Designing an antibody Fv against Deinococcus RsfS

How does a binder grip a surface that is both greasy and charged? This site on the ribosomal silencing factor RsfS from Deinococcus mixes tyrosines, tryptophans and leucines with acidic side chains and an arginine. Covering the nonpolar groups pays, but a polar group stripped of water needs a new partner.

Target: MNPASQHSAQTVQNQLRAIVDAARERRAEDVVVLDLTDVSSTLEYFIICTASAGLQLNAIQENVRQKAQESGLPRPSVEGPSERWLLLAFGGGIVVHIMTKDARDYYDLEGLWSDARKLEFLEAPRDPEANMTATTQAESAQAE

Starting Fv: VH: QVQLVQSGAELKKPGSSVKVSCKASGYDFNLYGINWVKQAPGQGLEWIGRIIVIIGAAHYNQDFKDKATLTVDKSTNTAYMELSSLRSEDTAVYYCARLDDMVSTDWGQGTLVTVSS VL: DIQMTQSPSTLSASVGDRVTITCKASENIDEYLSWYQQKPGKAPKLLIYGASSLYTGVPSRFSGSGSGTDFTLTISSLQPDDFATYYCGQYYSSPDTFGQGTKVEVK

This is the structural model for those sequences.
Amino acid sequence: MNPASQHSAQTVQNQLRAIVDAARERRAEDVVVLDLTDVSSTLEYFIICTASAGLQLNAIQENVRQKAQESGLPRPSVEGPSERWLLLAFGGGIVVHIMTKDARDYYDLEGLWSDARKLEFLEAPRDPEANMTATTQAESAQAE
Amino acid sequence: QVQLVQSGAELKKPGSSVKVSCKASGYDFNLYGINWVKQAPGQGLEWIGRIIVIIGAAHYNQDFKDKATLTVDKSTNTAYMELSSLRSEDTAVYYCARLDDMVSTDWGQGTLVTVSS
Amino acid sequence: DIQMTQSPSTLSASVGDRVTITCKASENIDEYLSWYQQKPGKAPKLLIYGASSLYTGVPSRFSGSGSGTDFTLTISSLQPDDFATYYCGQYYSSPDTFGQGTKVEVK
């Protein structure tokens, strides 16, 4: 397992970026990445984002599953049959939380790990053509 | 057919501790949280805290932060609440409940803890 | 903490009566309010969530209404099985808090 340390560092960054981008492609709001590796022995990263409705929750989770798999993550457990909170649990301590605003405020995962480091993943520079393309994709996915 | 089955009644002396169990069945234990609620004799309901099973994270009512400790054992689908430094005012029925969409939807039968010299 | 105040504390009623119980929050909780029924020696049972949504398996004679700070549980035609204590609870902000209860007893 010698490549594990190189693959874990580079691969995790690529996987986190893929997840964040996939969520944003479906117009998830307030995407936050918590690095729990210094504060938890069993969890590594939380990706937390906000969706406005159940259809959007499902659209986000489908795109995140697809893009995470393409980045090398295994098929996640999809959990939380709640209309307000879906979890995608990938083996190895990466968990994606897709929540409505009210659920996100109530459960307050960010407050529970307020001393965890937040990781920043920059969006692609915005221009009208790129933004309109992304909006059109999101509208088509929701119409399904 | 969600079912939460709690451990039996406890008679404890002041200063001791007790661990109440709450075994879940009929649903995927990992997908939900567990609330814990106190009801002292002849009194209303008081929220102790909640634990989110899949991540093992507990959030406490400030009044219980130094009294209660919430844990889970995913391998046995069991939630636990430990009460420390028991006093007579800790005499109560303690309930666990499945937390579904921020609401306590299914409740255990309750565990009477009696603290008496 | 958000305080929940129920009225009345005790209510005497007969089978067939329309029963109304109120719950007032000390501050706005939107619609994040639940109603529970509890019989002596038994666990609470969820009746209503989201102020007005009937939980699965709960008889349609139960209904909830209100938003903000003022909430009402109504039993349209009281049945023998409905003599119990009723609690409201808010889940708008931590800590979750409950009303002190309303006992509905035989007249």

All structures and effects here come from computation, not experiment. Binder residues carry H: (heavy chain) or L: (light chain), and target residues have no prefix. Numbering is sequential along each chain. Each candidate is compared with the template, the best design so far.

1. H:R50Y replaces a CDR-H2 arginine that hydrogen-bonds to the Tyr106 backbone and packs against Tyr106 and Tyr107. The swap probably impairs binding severely, by the prediction. No reliable pose emerges, but a rigid ring plausibly cannot reproduce arginine's reach and hydrogen bond.

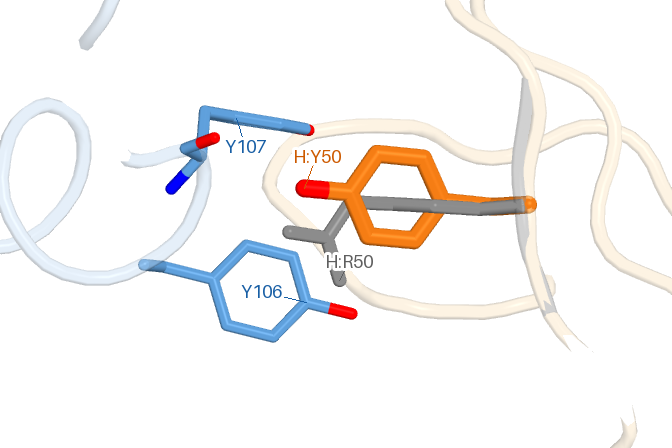
H:R50Y, overlaid on the earlier pose, beside Tyr106 and Tyr107, with the old side chain gray, the new one orange and target residues blue. These views use one predicted model apiece and draw its polar contacts as dashes; the text counts only contacts that most of the models share.

2. H:A57L enlarges a residue that only grazes Leu112 and Trp113. It appears detrimental to modelled binding. The arrangement of the complex becomes uncertain; there may be too little room for leucine, however suitable its nonpolar neighbours look.

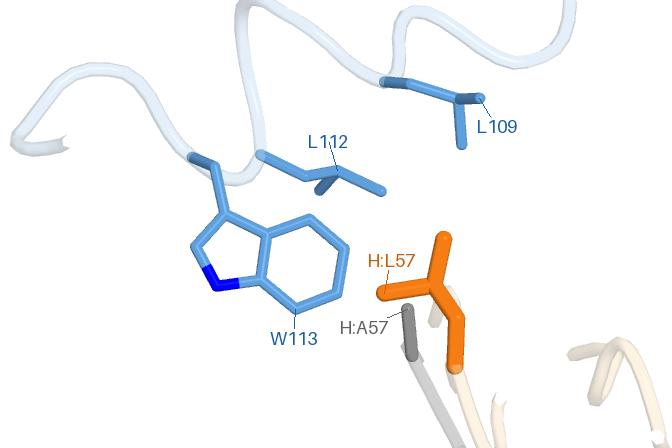
H:A57L with Leu109, Leu112 and Trp113.

3. H:R50F + H:L99F changes the same arginine and a CDR-H3 leucine resting on Tyr107. Note: the pair is expected to weaken the complex. Without a dependable pose the blame cannot be divided, although phenylalanine has no way to make arginine's hydrogen bond.

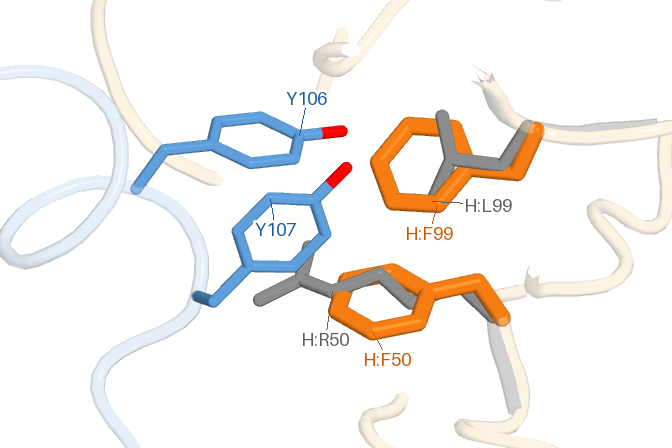
H:R50F + H:L99F, overlaid on the earlier pose, with Tyr106 and Tyr107.

4. L:Y32K replaces a CDR-L1 tyrosine that packs against Asp102 and hydrogen-bonds to it. It probably makes little difference to predicted binding. Lysine keeps the packing and forms a salt bridge, so one polar partner seems about as good as the other. The template keeps tyrosine.

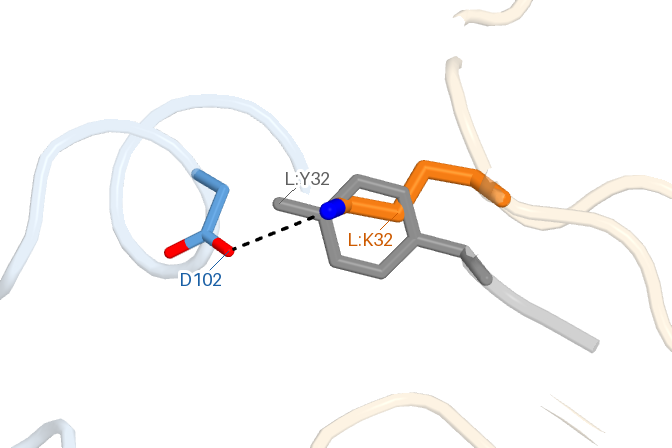
L:Y32K with Asp102.

5. H:L31K + H:I52T alters a leucine lying against Glu79 and an isoleucine lying against Trp85 and Tyr107. The pair appears detrimental to computed binding. The Fv cannot be placed with confidence. Threonine offers the rings less nonpolar surface, which may matter, but either swap could be responsible.

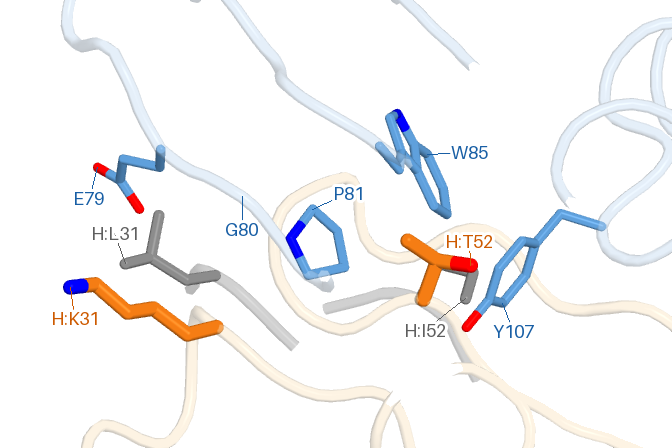
H:L31K + H:I52T with Glu79, Gly80, Pro81, Trp85 and Tyr107.

6. H:N30Q + H:D101N changes an asparagine that brushes Glu79 and an aspartate that hydrogen-bonds to Ser82 and forms a salt bridge with Arg84. Note: the pair is expected to weaken the complex. The pose is unresolved. Losing the charge opposite Arg84 is a likely cause, though it is not tested alone.

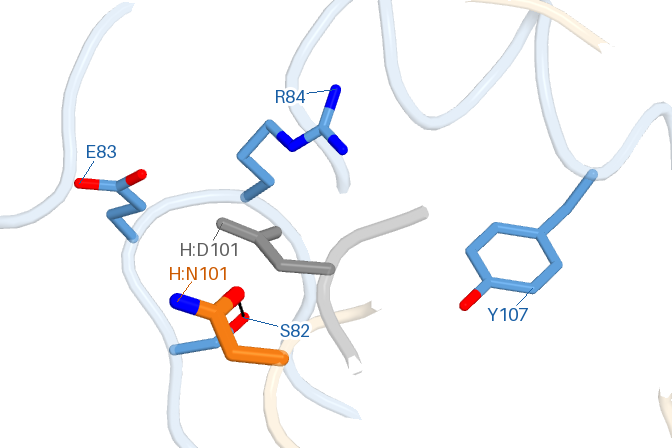
H:D101N with Ser82, Glu83, Arg84 and Tyr107.

7. H:I52F puts a ring in place of the isoleucine against Trp85 and Tyr107. It probably impairs binding, according to the model, which offers no trustworthy pose. Phenylalanine is still hydrophobic, so size or shape is the likelier problem.

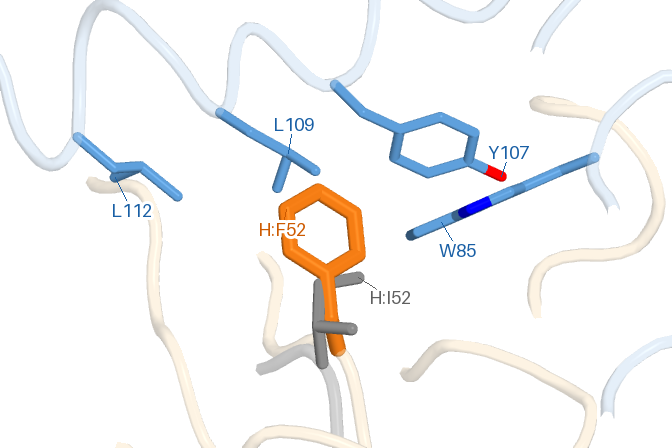
H:I52F with Trp85, Tyr107, Leu109 and Leu112.

8. H:R50M returns to the arginine that contacts Tyr106 and Tyr107. The swap appears detrimental to predicted binding, and the geometry is again uncertain. Methionine is long and flexible, so its showing, alongside those of the rings, suggests that arginine's charged, hydrogen-bonding tip matters.

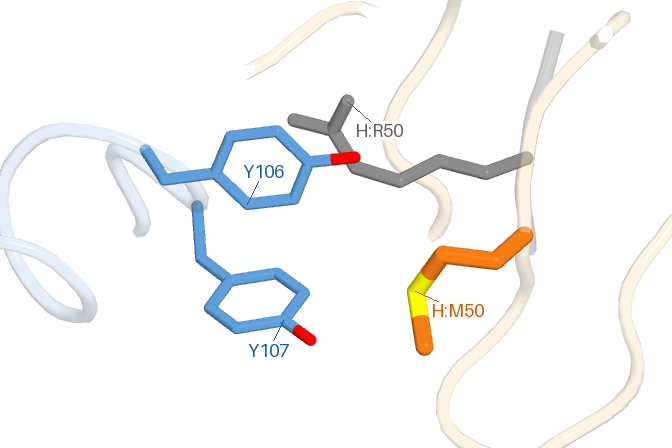
H:R50M with Tyr106 and Tyr107.

9. H:L31E places an acid where leucine meets Glu79. Note: it is expected to weaken the complex. No firm pose is available, and repulsion from Glu79 is only a guess. The lysine candidate also fares poorly, so the position may simply prefer a nonpolar side chain.

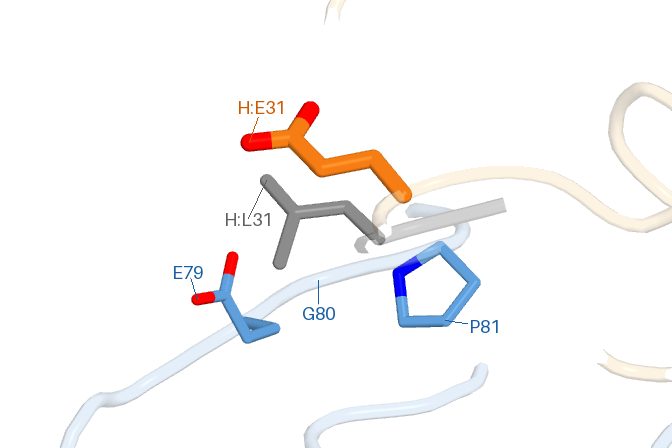
H:L31E with Glu79, Gly80 and Pro81.

10. H:H59F + L:Y32F replaces a histidine packed on Leu112 and the tyrosine bonded to Asp102. The pair probably impairs modelled binding and leaves the docking in doubt. Both swaps remove polar groups; depriving Asp102 of its partner is one possible explanation.

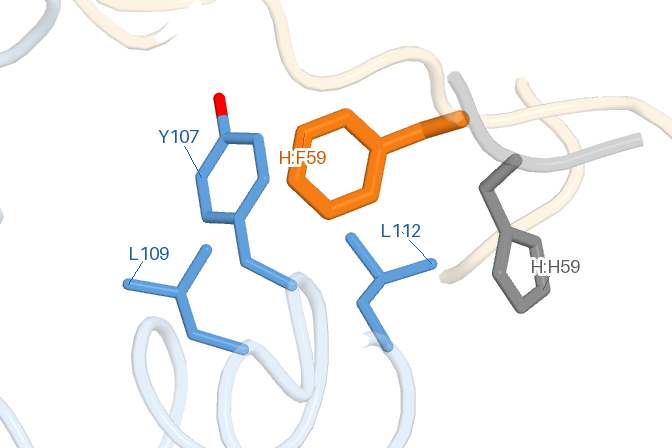
H:H59F with Tyr107, Leu109 and Leu112.

11. H:G33P changes a CDR-H1 glycine with no stable target contact. It appears beneficial to predicted binding and enters the template. Proline packs on Tyr107, and H:Arg50 gains a hydrogen bond to that residue's backbone. Meanwhile Tyr107 loses its packing with H:Leu99 and its hydrogen bond to the H:Met102 backbone. The small ring probably fills a gap and may also stiffen the loop.

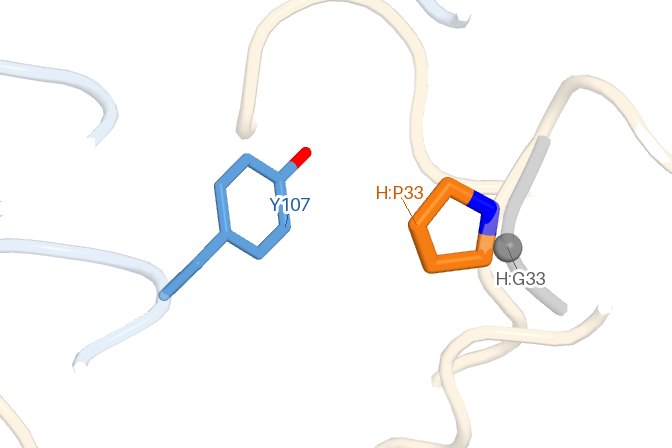
H:G33P with Tyr107.

12. H:Y32H + H:A57G + H:H59R alters a tyrosine that skims Pro81, an alanine now packed on Trp113 and the histidine on Leu112. Note: the trio is expected to strengthen the complex, and it becomes the template. H:Arg59 forms a salt bridge with Asp108, H:Gly57 lightly touches Leu112, and H:His32 has no lasting contact. The H:Met102 backbone bond to Tyr107 returns as the H:Arg50 bond to Tyr107 goes. The new charge pair may help, but no swap is isolated.

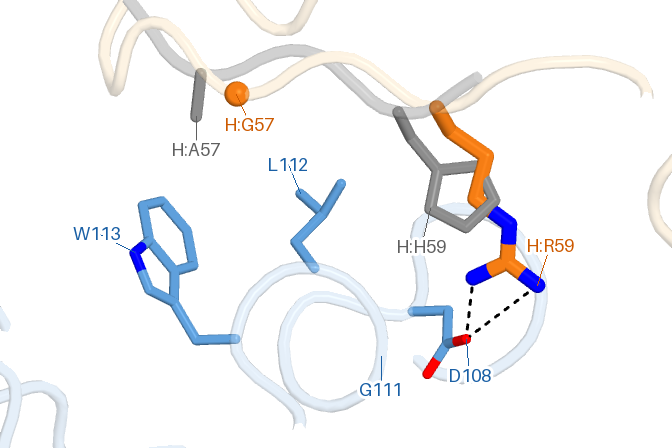
H:H59R + H:A57G with Asp108, Gly111, Leu112 and Trp113.

13. H:R59H + H:D101G removes the arginine paired with Asp108 and the aspartate paired with Ser82 and Arg84. It probably impairs computed binding, so the template stands. Histidine hydrogen-bonds to the backbone of Tyr107 and Asp108 and packs on Asp108 and Leu112. The glycine backbone bonds to Tyr107, while H:Met102 loses its hold on that tyrosine. These new contacts seemingly fail to repay the lost salt bridges.

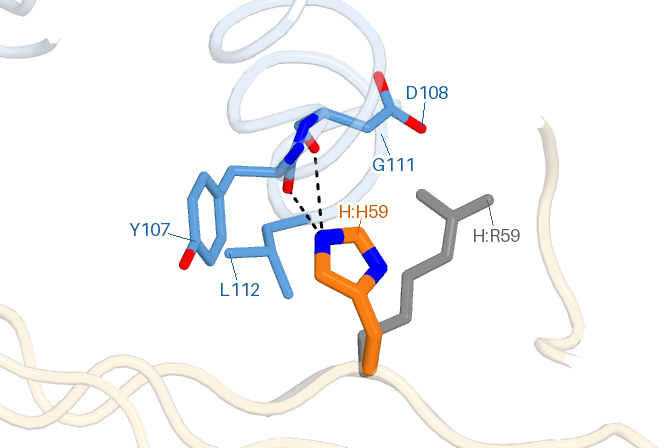
H:R59H with Tyr107, Asp108, Gly111 and Leu112.

14. H:L99Y enlarges a leucine that now only just reaches Tyr106. It appears strongly detrimental to predicted binding, and no credible pose results. Together with the phenylalanine candidate, this suggests that there is little room for a ring here.

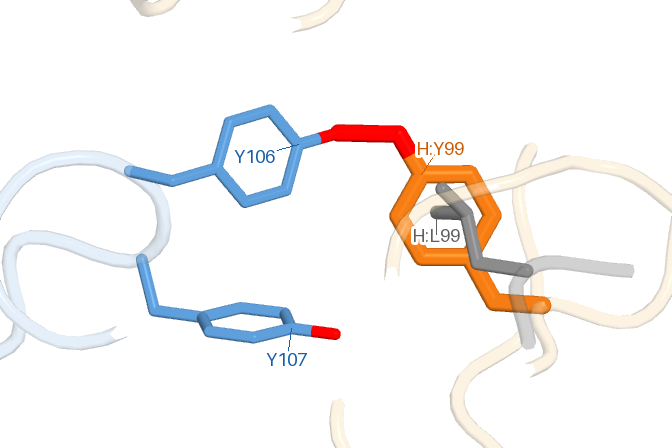
H:L99Y with Tyr106 and Tyr107.

15. H:H32D + H:R59H changes a histidine without lasting contacts and the arginine paired with Asp108. Note: the pair is expected to strengthen the complex, and both swaps are kept. H:Asp32 grazes Pro81. H:His59 bonds to the backbone of Tyr107 and Asp108 and packs on Asp108, Gly111 and Leu112. Packing also develops between H:Ile54 and Trp85, H:Ile55 and Leu109, and H:Met102 and Arg84, while H:Arg50 slips off Tyr107. Neither swap can take sole credit, but the Asp108 salt bridge looks dispensable, which points to H:D101G as the likelier liability in candidate 13.

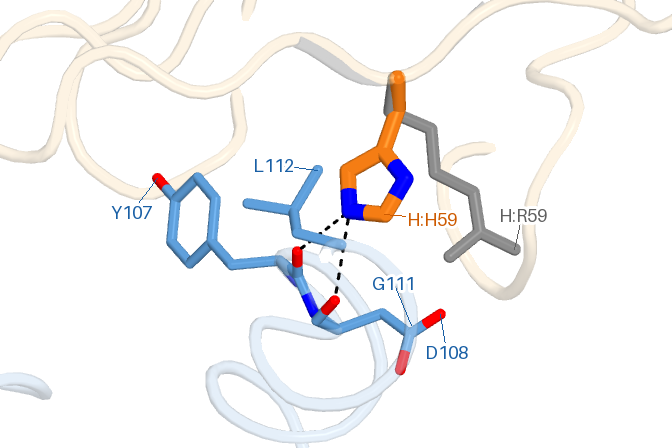
H:R59H with Tyr107, Asp108, Gly111 and Leu112.

16. L:P95L replaces a CDR-L3 proline that makes no steady contact with the target. It probably improves modelled binding and joins the template. The leucine makes no steady contact either. H:Leu99 settles on Tyr106, while H:Leu31 leaves Glu79, H:Ile55 leaves Phe46, and H:His59 loses its bond to the Asp108 backbone. These contacts do not explain the gain; an indirect change in loop shape is possible.

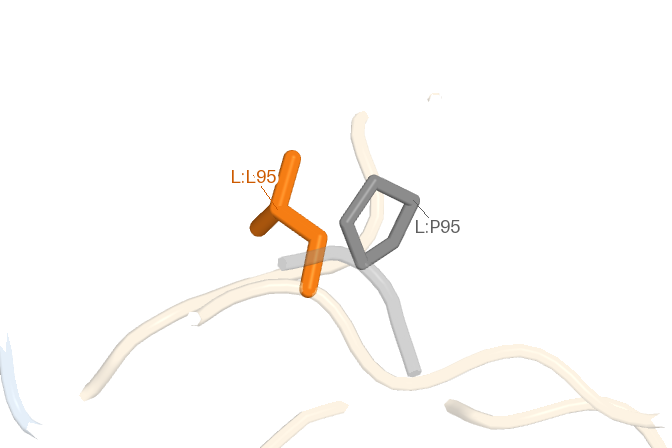
L:P95L, with no target residue near enough to draw.

Candidate 16 is the best design overall, with a confidently modelled interface and far better predicted binding than the start. Its net changes are H:Y32D + H:G33P + H:A57G + L:P95L, position H:59 having returned to histidine.

Final Fv: VH: QVQLVQSGAELKKPGSSVKVSCKASGYDFNLDPINWVKQAPGQGLEWIGRIIVIIGGAHYNQDFKDKATLTVDKSTNTAYMELSSLRSEDTAVYYCARLDDMVSTDWGQGTLVTVSS VL: DIQMTQSPSTLSASVGDRVTITCKASENIDEYLSWYQQKPGKAPKLLIYGASSLYTGVPSRFSGSGSGTDFTLTISSLQPDDFATYYCGQYYSSLDTFGQGTKVEVK

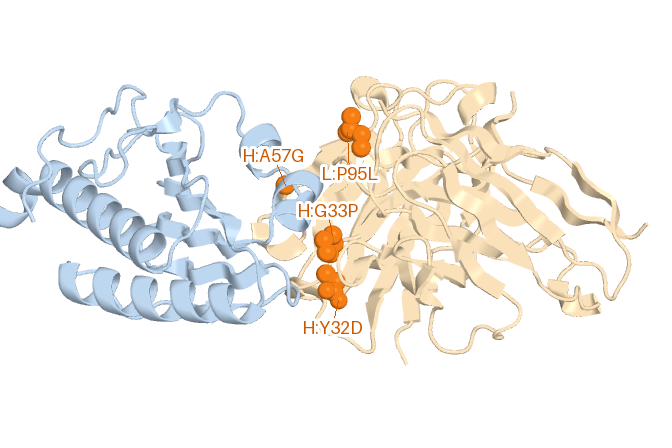
The whole final complex, target pale blue and binder pale orange, with side chains that differ from the start as orange spheres.

What does this target want? The predictions favor a close fit around Tyr106 and Tyr107. Tyr106 takes hydrogen bonds from H:Arg50 and L:Asp96 and packing from H:Leu99 and L:Tyr91. Compact nonpolar residues, H:Pro33 and H:Ile52, meet Tyr107, and H:Met102 spans both rings. H:Ile54 and H:Ile55 extend the hydrophobic cover over Trp85, Leu87, Leu109 and Trp113.

Around this core, the predictions favor matched polar partners: an acid at H:101 for Ser82 and Arg84, tyrosine or lysine at L:32 for Asp102, and histidine or arginine at H:59 near Asp108. They favor keeping H:57 small and H:31 nonpolar. They argue against replacing H:Arg50 or putting aromatic rings at H:52 or H:99 and, less directly, against removing the charge at H:101.